# Reshaping a minibinder against an actinomycete glutaredoxin

The target, a glutaredoxin family protein from Actinomycetes: MPAALPRIVLVGKPGCHLCEAARATVARVAADTGEEWVEHSILDDQQLHERYWERIPVLLVDGVQVDYWHVDEQRMRAALARGRRL

The starting binder, a 92-residue miniprotein: RHSSKYSAELKRLAAKLKLAFLAIIAKAKTEEEGRKAIKAFLEKQGISFVEYPEEDEIYAIVAFLETDEGRISFLFEYSKKTKRFRLRAQLQ

Predicted complex (target, then binder):
């Protein structure tokens, strides 16, 4: 696998109840699909804060916002399938 | 082309539902009354939702409605600290 950035990005913050639920879903789906993921906190990045503070948690797949507030597993899997190599 | 990627009908439906939810919240005298009324309305309208039970300070419901023209999402929150409901709506 090339050393590319993870396809899956979750934008949230510590202590966010919705973010905790989204993180659990993201971690499970990423493990099931063999995809890597990363989480960024709006507390650590002013541009992320300005863009996303009302919508966290935000799920991005390949740079595209897929879901926010609640991560729907089926929508996440569909987004990952569009770019998947076989 | 207008810069919006969402139809006028989807926007009007979202605004209409938002106003209905705000009316319910305005009549609620307690957290329990508010969350029960919101859930009853969502069920009556056939709108899917997920509850996030309060574990510390925030109760939340995320509701979503799929349409041919897009998804409408609503977030209801009740803060035990402020004793206030908050409603947000977004299109996807």
């Amino acid at each position: 696998m090339p050393a590319a950035l993870p396809r899956i990005v979750l934008v949230g913050k510590p202590g966010c109840h919705l973010c905790e639920a989204a993180r659990a879903t993201v971690a499970r789906v990423a493990a099931d699909t063999g995809e890597e993921w990363v989480e960024h906190s709006i507390l650590d990045d002013q541009q992320l804060h300005e863009r996303y503070w009302e919508r966290i948690p935000v799920l991005l797949v390949d740079g595209v916002q897929v879901d926010y507030w609640h991560v729907d597993e089926q929508r996440m899997r569909a987004a990952l399938a569009r770019g998947r190599r076989l | 082309r207008h810069s919006s990627k969402y139809s006028a009908e989807l926007k009007r439906l979202a605004a209409k539902l938002k106003l209905a939810f705000l009316a319910i919240i305005a009549k609620a005298k307690t957290e329990e009354e508010g969350r029960k009324a919101i859930k009853a309305f969502l069920e009556k309208q056939g709108i899917s939702f997920v509850e996030y039970p309060e574990e510390d300070e925030i109760y939340a419901i995320v509701a979503f409605l799929e349409t041919d023209e897009g998804r409408i999402s609503f977030l209801f929150e009740y803060s035990k600290k402020t004793k206030r409901f908050r409603l947000r709506a977004q299109l996807q």

The site on the target includes helical His17, Leu18, Ala21 and Arg75, a strand from Gln65 to Tyr68, and loop residues Trp53, Glu54, Arg55, Trp69 and His70. The binder faces it with four strands.

All structures and outcomes here are computed, and none is confirmed by experiment. Each mutant is built on and compared with the template, the best design so far. Residues belong to the binder unless marked as the target's.

## Ser73→Asn

Q: What does Ser73→Asn do in strand 3?

A: Predicted binding is about the same. Serine rests against target Trp69, while the longer asparagine also reaches target Tyr68 and hydrogen bonds to it. The added bond brings no clear benefit here, and the template stays.

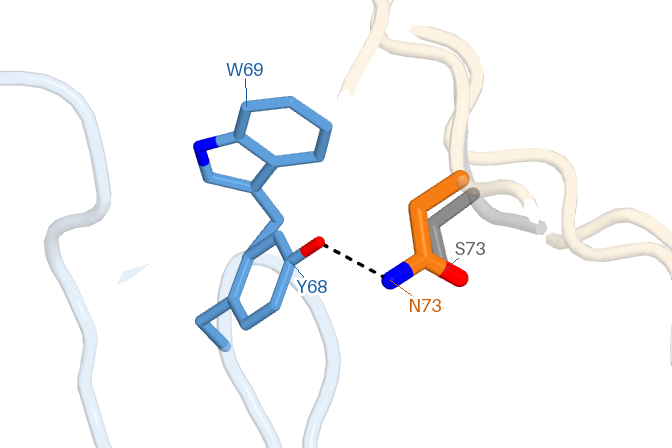
Ser73→Asn beside target Tyr68 and Trp69, with the old side chain gray, the new one orange and target residues blue. Throughout, dashed lines are the polar contacts of just the one model drawn; the discussion ignores those that don't recur across predictions.

## Gln90→Tyr

Q: How does Gln90→Tyr fare in strand 4?

A: Expected affinity hardly moves. Tyrosine keeps glutamine's contacts with target Tyr68 and Trp69 and adds target Arg55, while Arg71 loses touch with target Arg75. Gain and loss may cancel, and the replacement is dropped.

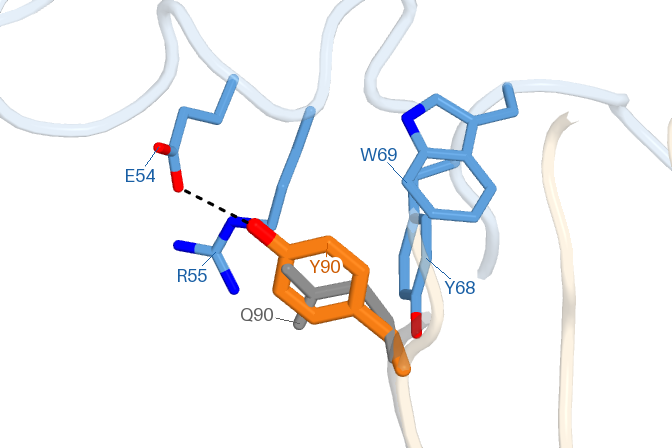
Gln90→Tyr with target Glu54, Arg55, Tyr68 and Trp69.

## Leu75→Phe

Q: What follows from Leu75→Phe in strand 3?

A: Predicted binding is weaker, so leucine stays. It lies against target Leu18 and Trp69, a good hydrophobic match. The mutant has no reliable docked arrangement to inspect, but a rigid ring may be too bulky for that space.

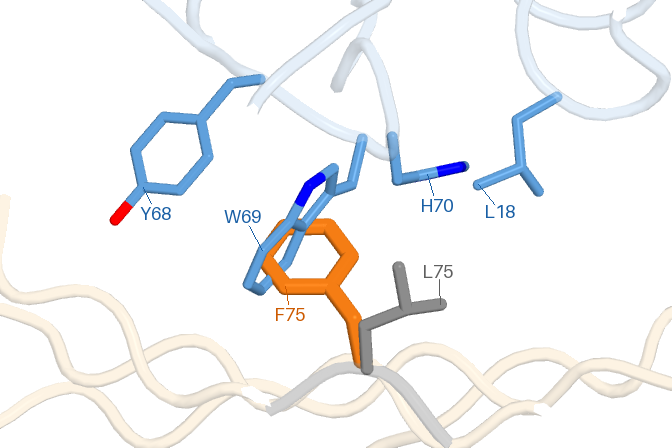
Leu75→Phe laid onto the template's pose, with target Leu18, Tyr68, Trp69 and His70.

## Lys11→Leu

Q: Does Lys11→Leu in helix 1 make a difference?

A: Predicted binding is essentially unchanged, which fits a position where neither residue keeps contact with the target. Elsewhere, Asp56 comes near the similarly charged target Glu20, at no evident cost. Lysine is retained.

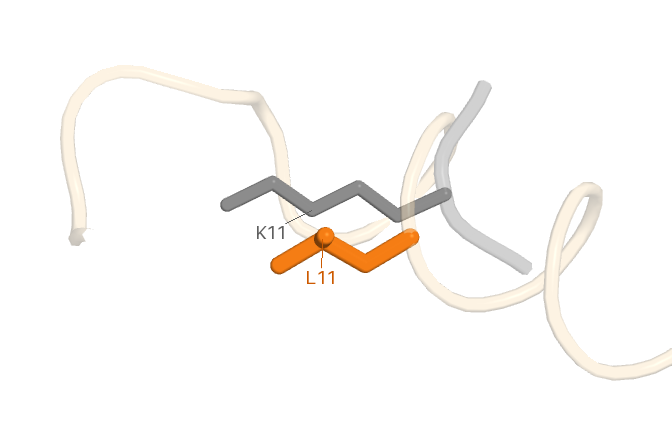
Lys11→Leu, with no target residue near enough to draw.

## Ala60→Ser/Gln90→Gly

Q: What comes of Ala60→Ser/Gln90→Gly, in strands 2 and 4?

A: The pair is expected to enhance affinity and becomes the template. Alanine only grazes target Leu18, whereas serine's hydroxyl hydrogen bonds to target His17. Glycine gives up most of glutamine's contact with target Tyr68 and Trp69, perhaps letting the strand settle closer. Arg71 also gains a salt bridge to target Asp72. Neither replacement can take sole credit.

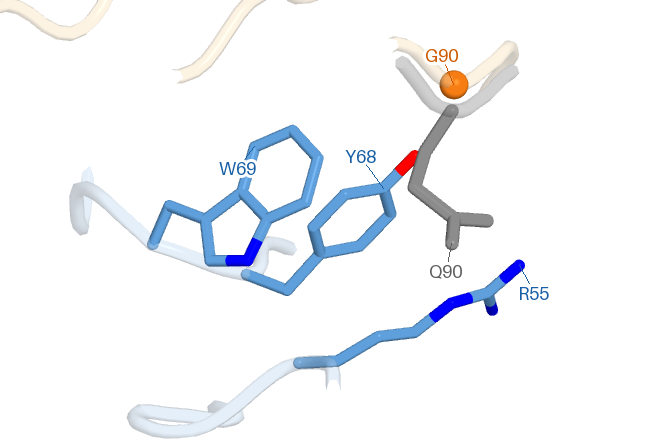
Gln90→Gly with target Arg55, Tyr68 and Trp69.

## Tyr52→Ser/Phe64→Gln/Leu75→Ile

Q: How does Tyr52→Ser/Phe64→Gln/Leu75→Ile, across strands 1 to 3, compare?

A: Predicted binding is far weaker, and the mutant is set aside with no dependable pose. In the starting design, Tyr52 covers target His17, Leu18 and Ala21 and hydrogen bonds to target His70, which Phe64 also touches. Removing both rings probably strips away much of that packing, while isoleucine reshapes the contact with target Leu18 and Trp69. The blame cannot be divided.

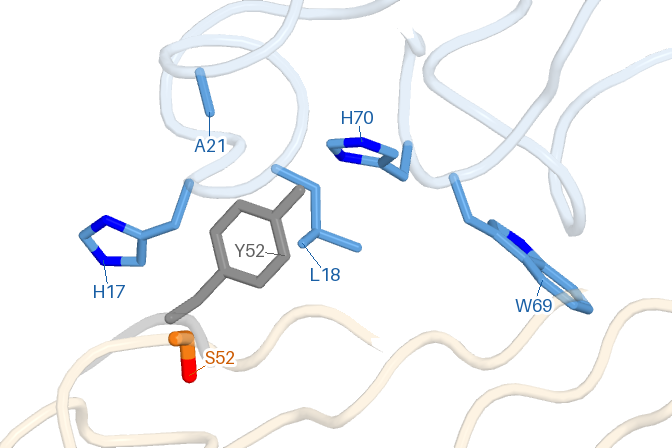
Tyr52→Ser with target His17, Leu18, Ala21, Trp69 and His70.

## Tyr52→Trp/Leu91→Met

Q: What happens with Tyr52→Trp/Leu91→Met, in strands 1 and 4?

A: This pair is expected to reduce affinity sharply and is discarded. Its placement on the target is uncertain. Leu91 bonds to target Tyr68 through its backbone, which methionine could also do. Suspicion therefore leans toward tryptophan, which is larger than tyrosine and lacks its hydroxyl, though it is not tested alone.

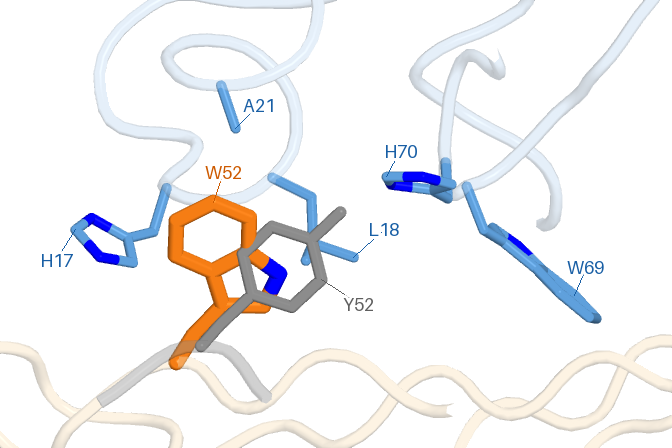
Tyr52→Trp with target His17, Leu18, Ala21, Trp69 and His70.

## Ile58→Leu/Arg71→Tyr/Gly90→Val

Q: Where does Ile58→Leu/Arg71→Tyr/Gly90→Val, across strands 2 to 4, lead?

A: Predicted binding is much weaker, and the template stands. The binder shifts, with residue 58 moving from target His17 to target Leu18. Tyr71 makes no lasting contact, forfeiting arginine's salt bridges to target Asp67 and Asp72. Valine meets target Glu54 and Trp69, but hydrogen bonds from Leu91 to target Tyr68 and from Gln92 to target Asp67 disappear. Both lost charge pairing and a displaced strand could contribute.

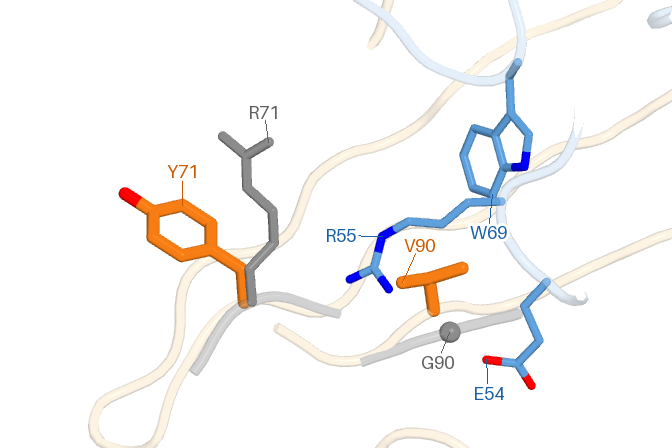
Arg71→Tyr and Gly90→Val, with the old binder laid onto the new pose, near target Glu54, Arg55 and Trp69.

## Gly90→Tyr

Q: What is the effect of Gly90→Tyr in strand 4?

A: Predicted binding is weaker, so glycine remains. Tyrosine touches much more, lying against target Arg55, Tyr68 and Trp69 and hydrogen bonding to that arginine. However, Leu91 loses its backbone bond to target Tyr68, Gln92 its bond to target Asp67, and Arg71 its bridge to target Asp72. Bulk here seems to cost the neighbors their contacts, which would also explain why tyrosine is no worse than the sizable glutamine.

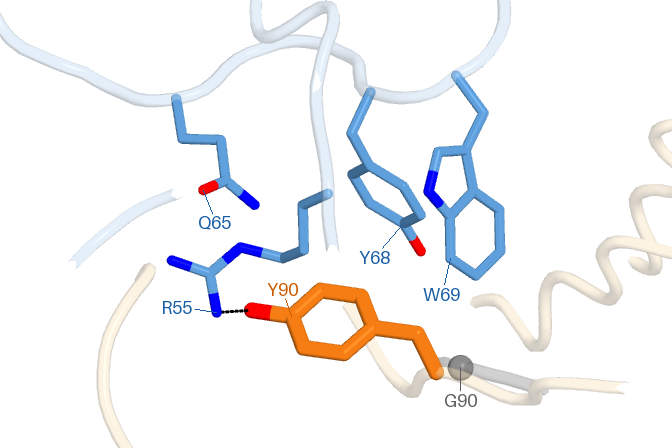
Gly90→Tyr with target Arg55, Gln65, Tyr68 and Trp69.

## Ser73→Asn

Q: What does Ser73→Asn do with Ser60 and Gly90 in place?

A: Predicted binding is stronger, making this the template. Asparagine again adds a hydrogen bond to target Tyr68 while keeping contact with target Trp69. Now the Gly90 backbone bonds to target Tyr68 too, although Arg71 loses its bridges to target Asp67 and Asp72. Asparagine may pay off only when glycine lets the adjacent strand approach.

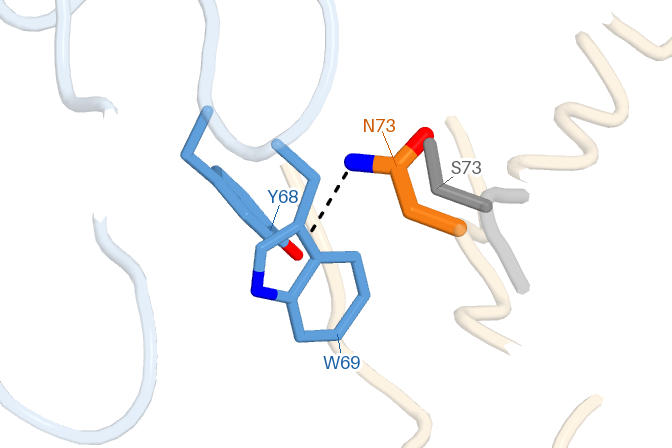
Ser73→Asn with target Tyr68 and Trp69.

## Phe64→Ile/Arg71→Met/Arg88→Val

Q: How does Phe64→Ile/Arg71→Met/Arg88→Val, across strands 2 to 4, turn out?

A: Expected affinity falls steeply, and nothing is carried forward. Isoleucine still touches target His70. Methionine removes a positive charge near target Arg75 but scarcely reaches that residue. Valine keeps contact with target Trp69 yet cannot make arginine's hydrogen bond to the backbone of target Glu54. These modest changes do not single out a cause.

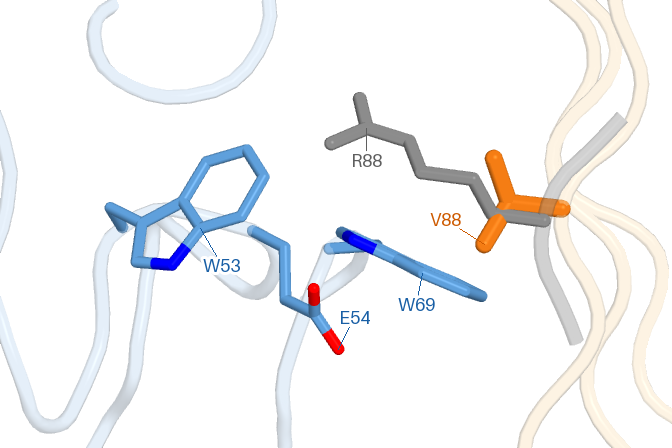
Arg88→Val with target Trp53, Glu54 and Trp69.

## Asn73→Arg

Q: What does Asn73→Arg bring to strand 3?

A: It is expected to reduce affinity, and asparagine is kept. Arginine still contacts target Tyr68 and Trp69, bonds to the backbone of that tyrosine, and joins Arg71 in bridging to target Asp67. But it sits near the positive target Arg75, and bonds from Gly90 to target Tyr68 and from Gln92 to target Asp67 are lost. Repulsion and crowding plausibly outweigh the salt bridges.

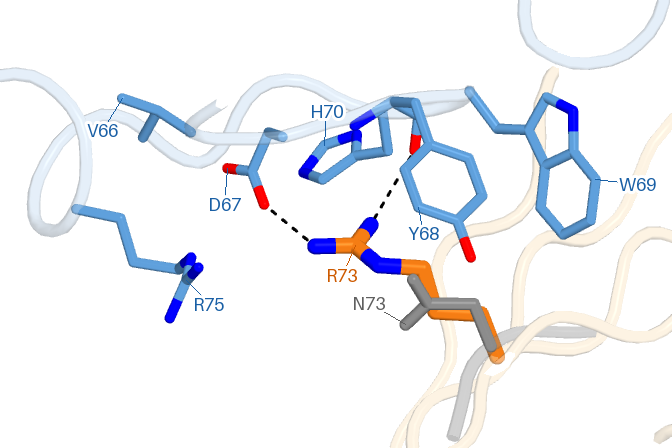
Asn73→Arg with target Asp67, Tyr68, Trp69 and Arg75.

## Val50→Ser/Ile58→Thr/Gln92→Asp

Q: What results from Val50→Ser/Ile58→Thr/Gln92→Asp, in strands 1, 2 and 4?

A: Predicted binding is far weaker, so the template is unchanged. Serine loses valine's contact with target His70, while threonine still meets target His17. Aspartate stays against target Tyr68 but trades glutamine's hydrogen bonds to target Val66 and Asp67 for a like charge beside Asp67. Gly90 also loses its bond to target Tyr68. Arg71 regains its bridge to target Asp67, apparently too little to compensate.

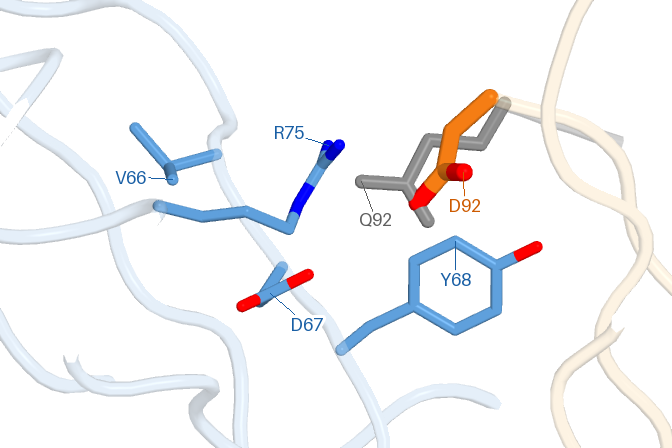
Gln92→Asp with target Val66, Asp67, Tyr68 and Arg75.

## Arg71→Met/Leu75→Ile

Q: How does strand 3 respond to Arg71→Met/Leu75→Ile?

A: A large drop in affinity is predicted, and the pair is rejected. No trustworthy pose emerges, so new contacts cannot explain it. Methionine removes the charge beside target Arg75, and isoleucine's branch near the backbone may fit target Leu18 and Trp69 less well than leucine. Both replacements appear in other mutants with much weaker predicted binding, but never alone.

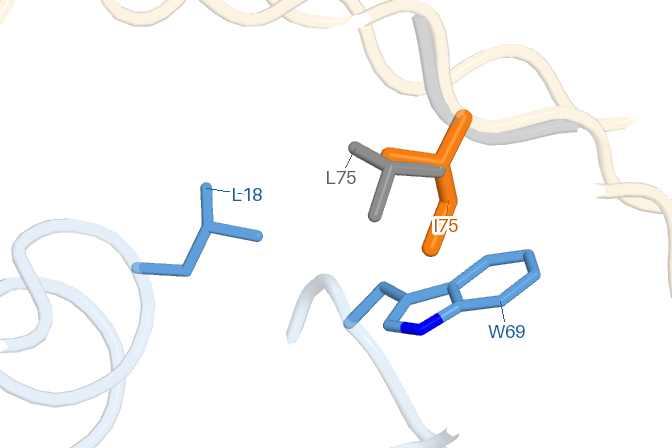
Leu75→Ile laid onto the template's pose, with target Leu18 and Trp69.

## Arg88→Asn

Q: What does Arg88→Asn change in strand 4?

A: Predicted binding holds about level, and arginine stays. The shorter asparagine keeps contact with target Trp69 but loses the hydrogen bond to the backbone of target Glu54. That bond appears dispensable in this template.

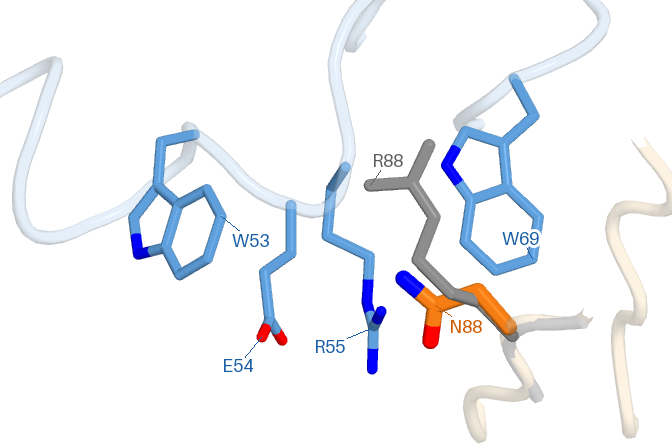
Arg88→Asn with target Trp53, Glu54, Arg55 and Trp69.

## Tyr52→Trp/Asn73→Met/Gly90→Trp

Q: What is the outcome of Tyr52→Trp/Asn73→Met/Gly90→Trp, in strands 1, 3 and 4?

A: Predicted binding is much weaker, and the mutant, which finds no convincing position on the target, is dropped. Trp52 lacks the hydroxyl that suits target His70, methionine cannot repeat asparagine's bond to target Tyr68, and Trp90 adds bulk where the backbone bonds to that same tyrosine. Any of these could be responsible.

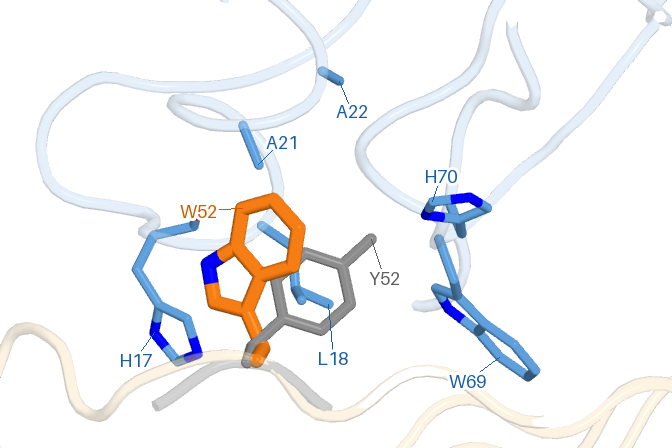
Tyr52→Trp laid onto the template's pose, with target His17, Leu18, Ala21, Trp69 and His70.

## Glu55→Ser/Asp56→Pro/Phe64→Met

Q: How does Glu55→Ser/Asp56→Pro/Phe64→Met, in a loop and strand 2, perform?

A: The combination is expected to enhance affinity and becomes the template. Serine removes a negative charge near target Glu20 and rests against target His17. Proline, like the aspartate before it, makes no stable contact but may stiffen the loop. Methionine takes over phenylalanine's contact with target His70. Arg71 regains its bridge to target Asp67, and Gln92 swaps its bond to that residue for one to the backbone of target Gln65. Reduced repulsion is a plausible reason, but no replacement is isolated.

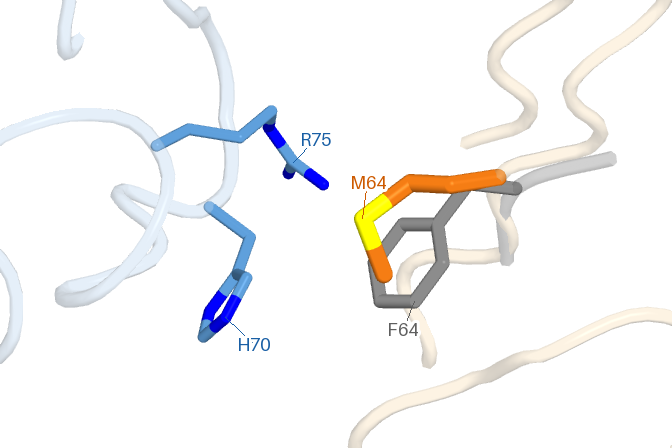
Phe64→Met with target His70 and Arg75.

## Arg88→Asn

Q: What does Arg88→Asn do with Ser55, Pro56 and Met64 in place?

A: Predicted binding is weaker, so arginine is retained. As before, asparagine touches target Trp69 and loses the bond to the backbone of target Glu54. Here, though, Ser60 also loses its bond to target His17. That further loss may explain why the same replacement is tolerated in one template and costly in another.

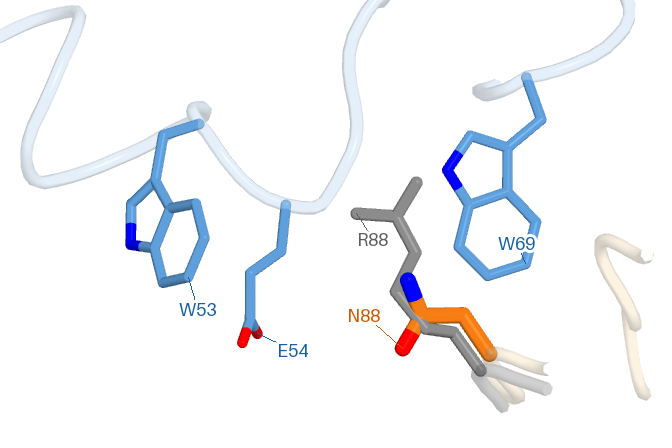
Arg88→Asn with target Trp53, Glu54 and Trp69.

## What this target wants

The best design carries Glu55→Ser/Asp56→Pro/Ala60→Ser/Phe64→Met/Ser73→Asn/Gln90→Gly. Its predicted binding is far stronger than that of the start, and its interface is modelled with confidence.

Its sequence: RHSSKYSAELKRLAAKLKLAFLAIIAKAKTEEEGRKAIKAFLEKQGISFVEYPESPEIYSIVAMLETDEGRINFLFEYSKKTKRFRLRAGLQ

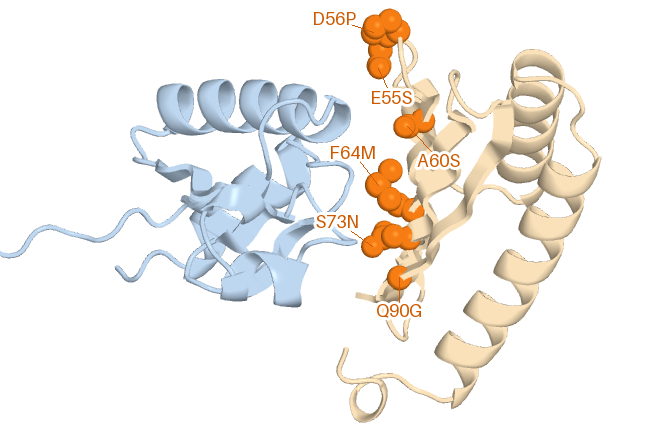
The final complex, with the target pale blue, the binder pale orange and side chains that differ from the start as orange spheres.

The predictions favor a closely fitted, largely hydrophobic surface over target Leu18, Ala21, Trp69 and His70, supplied by Val50, Tyr52, Val62, Met64 and Leu75. The evidence is clearest for leucine over phenylalanine at 75. Tyrosine at 52, which also hydrogen bonds to target His70, is changed only in combinations, all with far weaker predicted binding. Around target His17, the favored design uses small, neutral serines at 55 and 60 alongside Ile58.

Along the target's strand, the predictions favor close hydrogen bonding. Asn73 and the backbones of Gly90 and Leu91 engage target Tyr68, while Gln92 reaches the backbone of target Gln65 and Val66. At the margins, Arg71 pairs with target Asp67, Glu66 pairs with target Arg75, and Arg88 reaches the backbone of target Glu54.

They disfavor bulk at 90 and arginine at 73 and, less certainly, losing Arg71 or placing acidic side chains near target Glu20 or Asp67. An added contact is best judged by what it costs the neighboring residues in that particular template.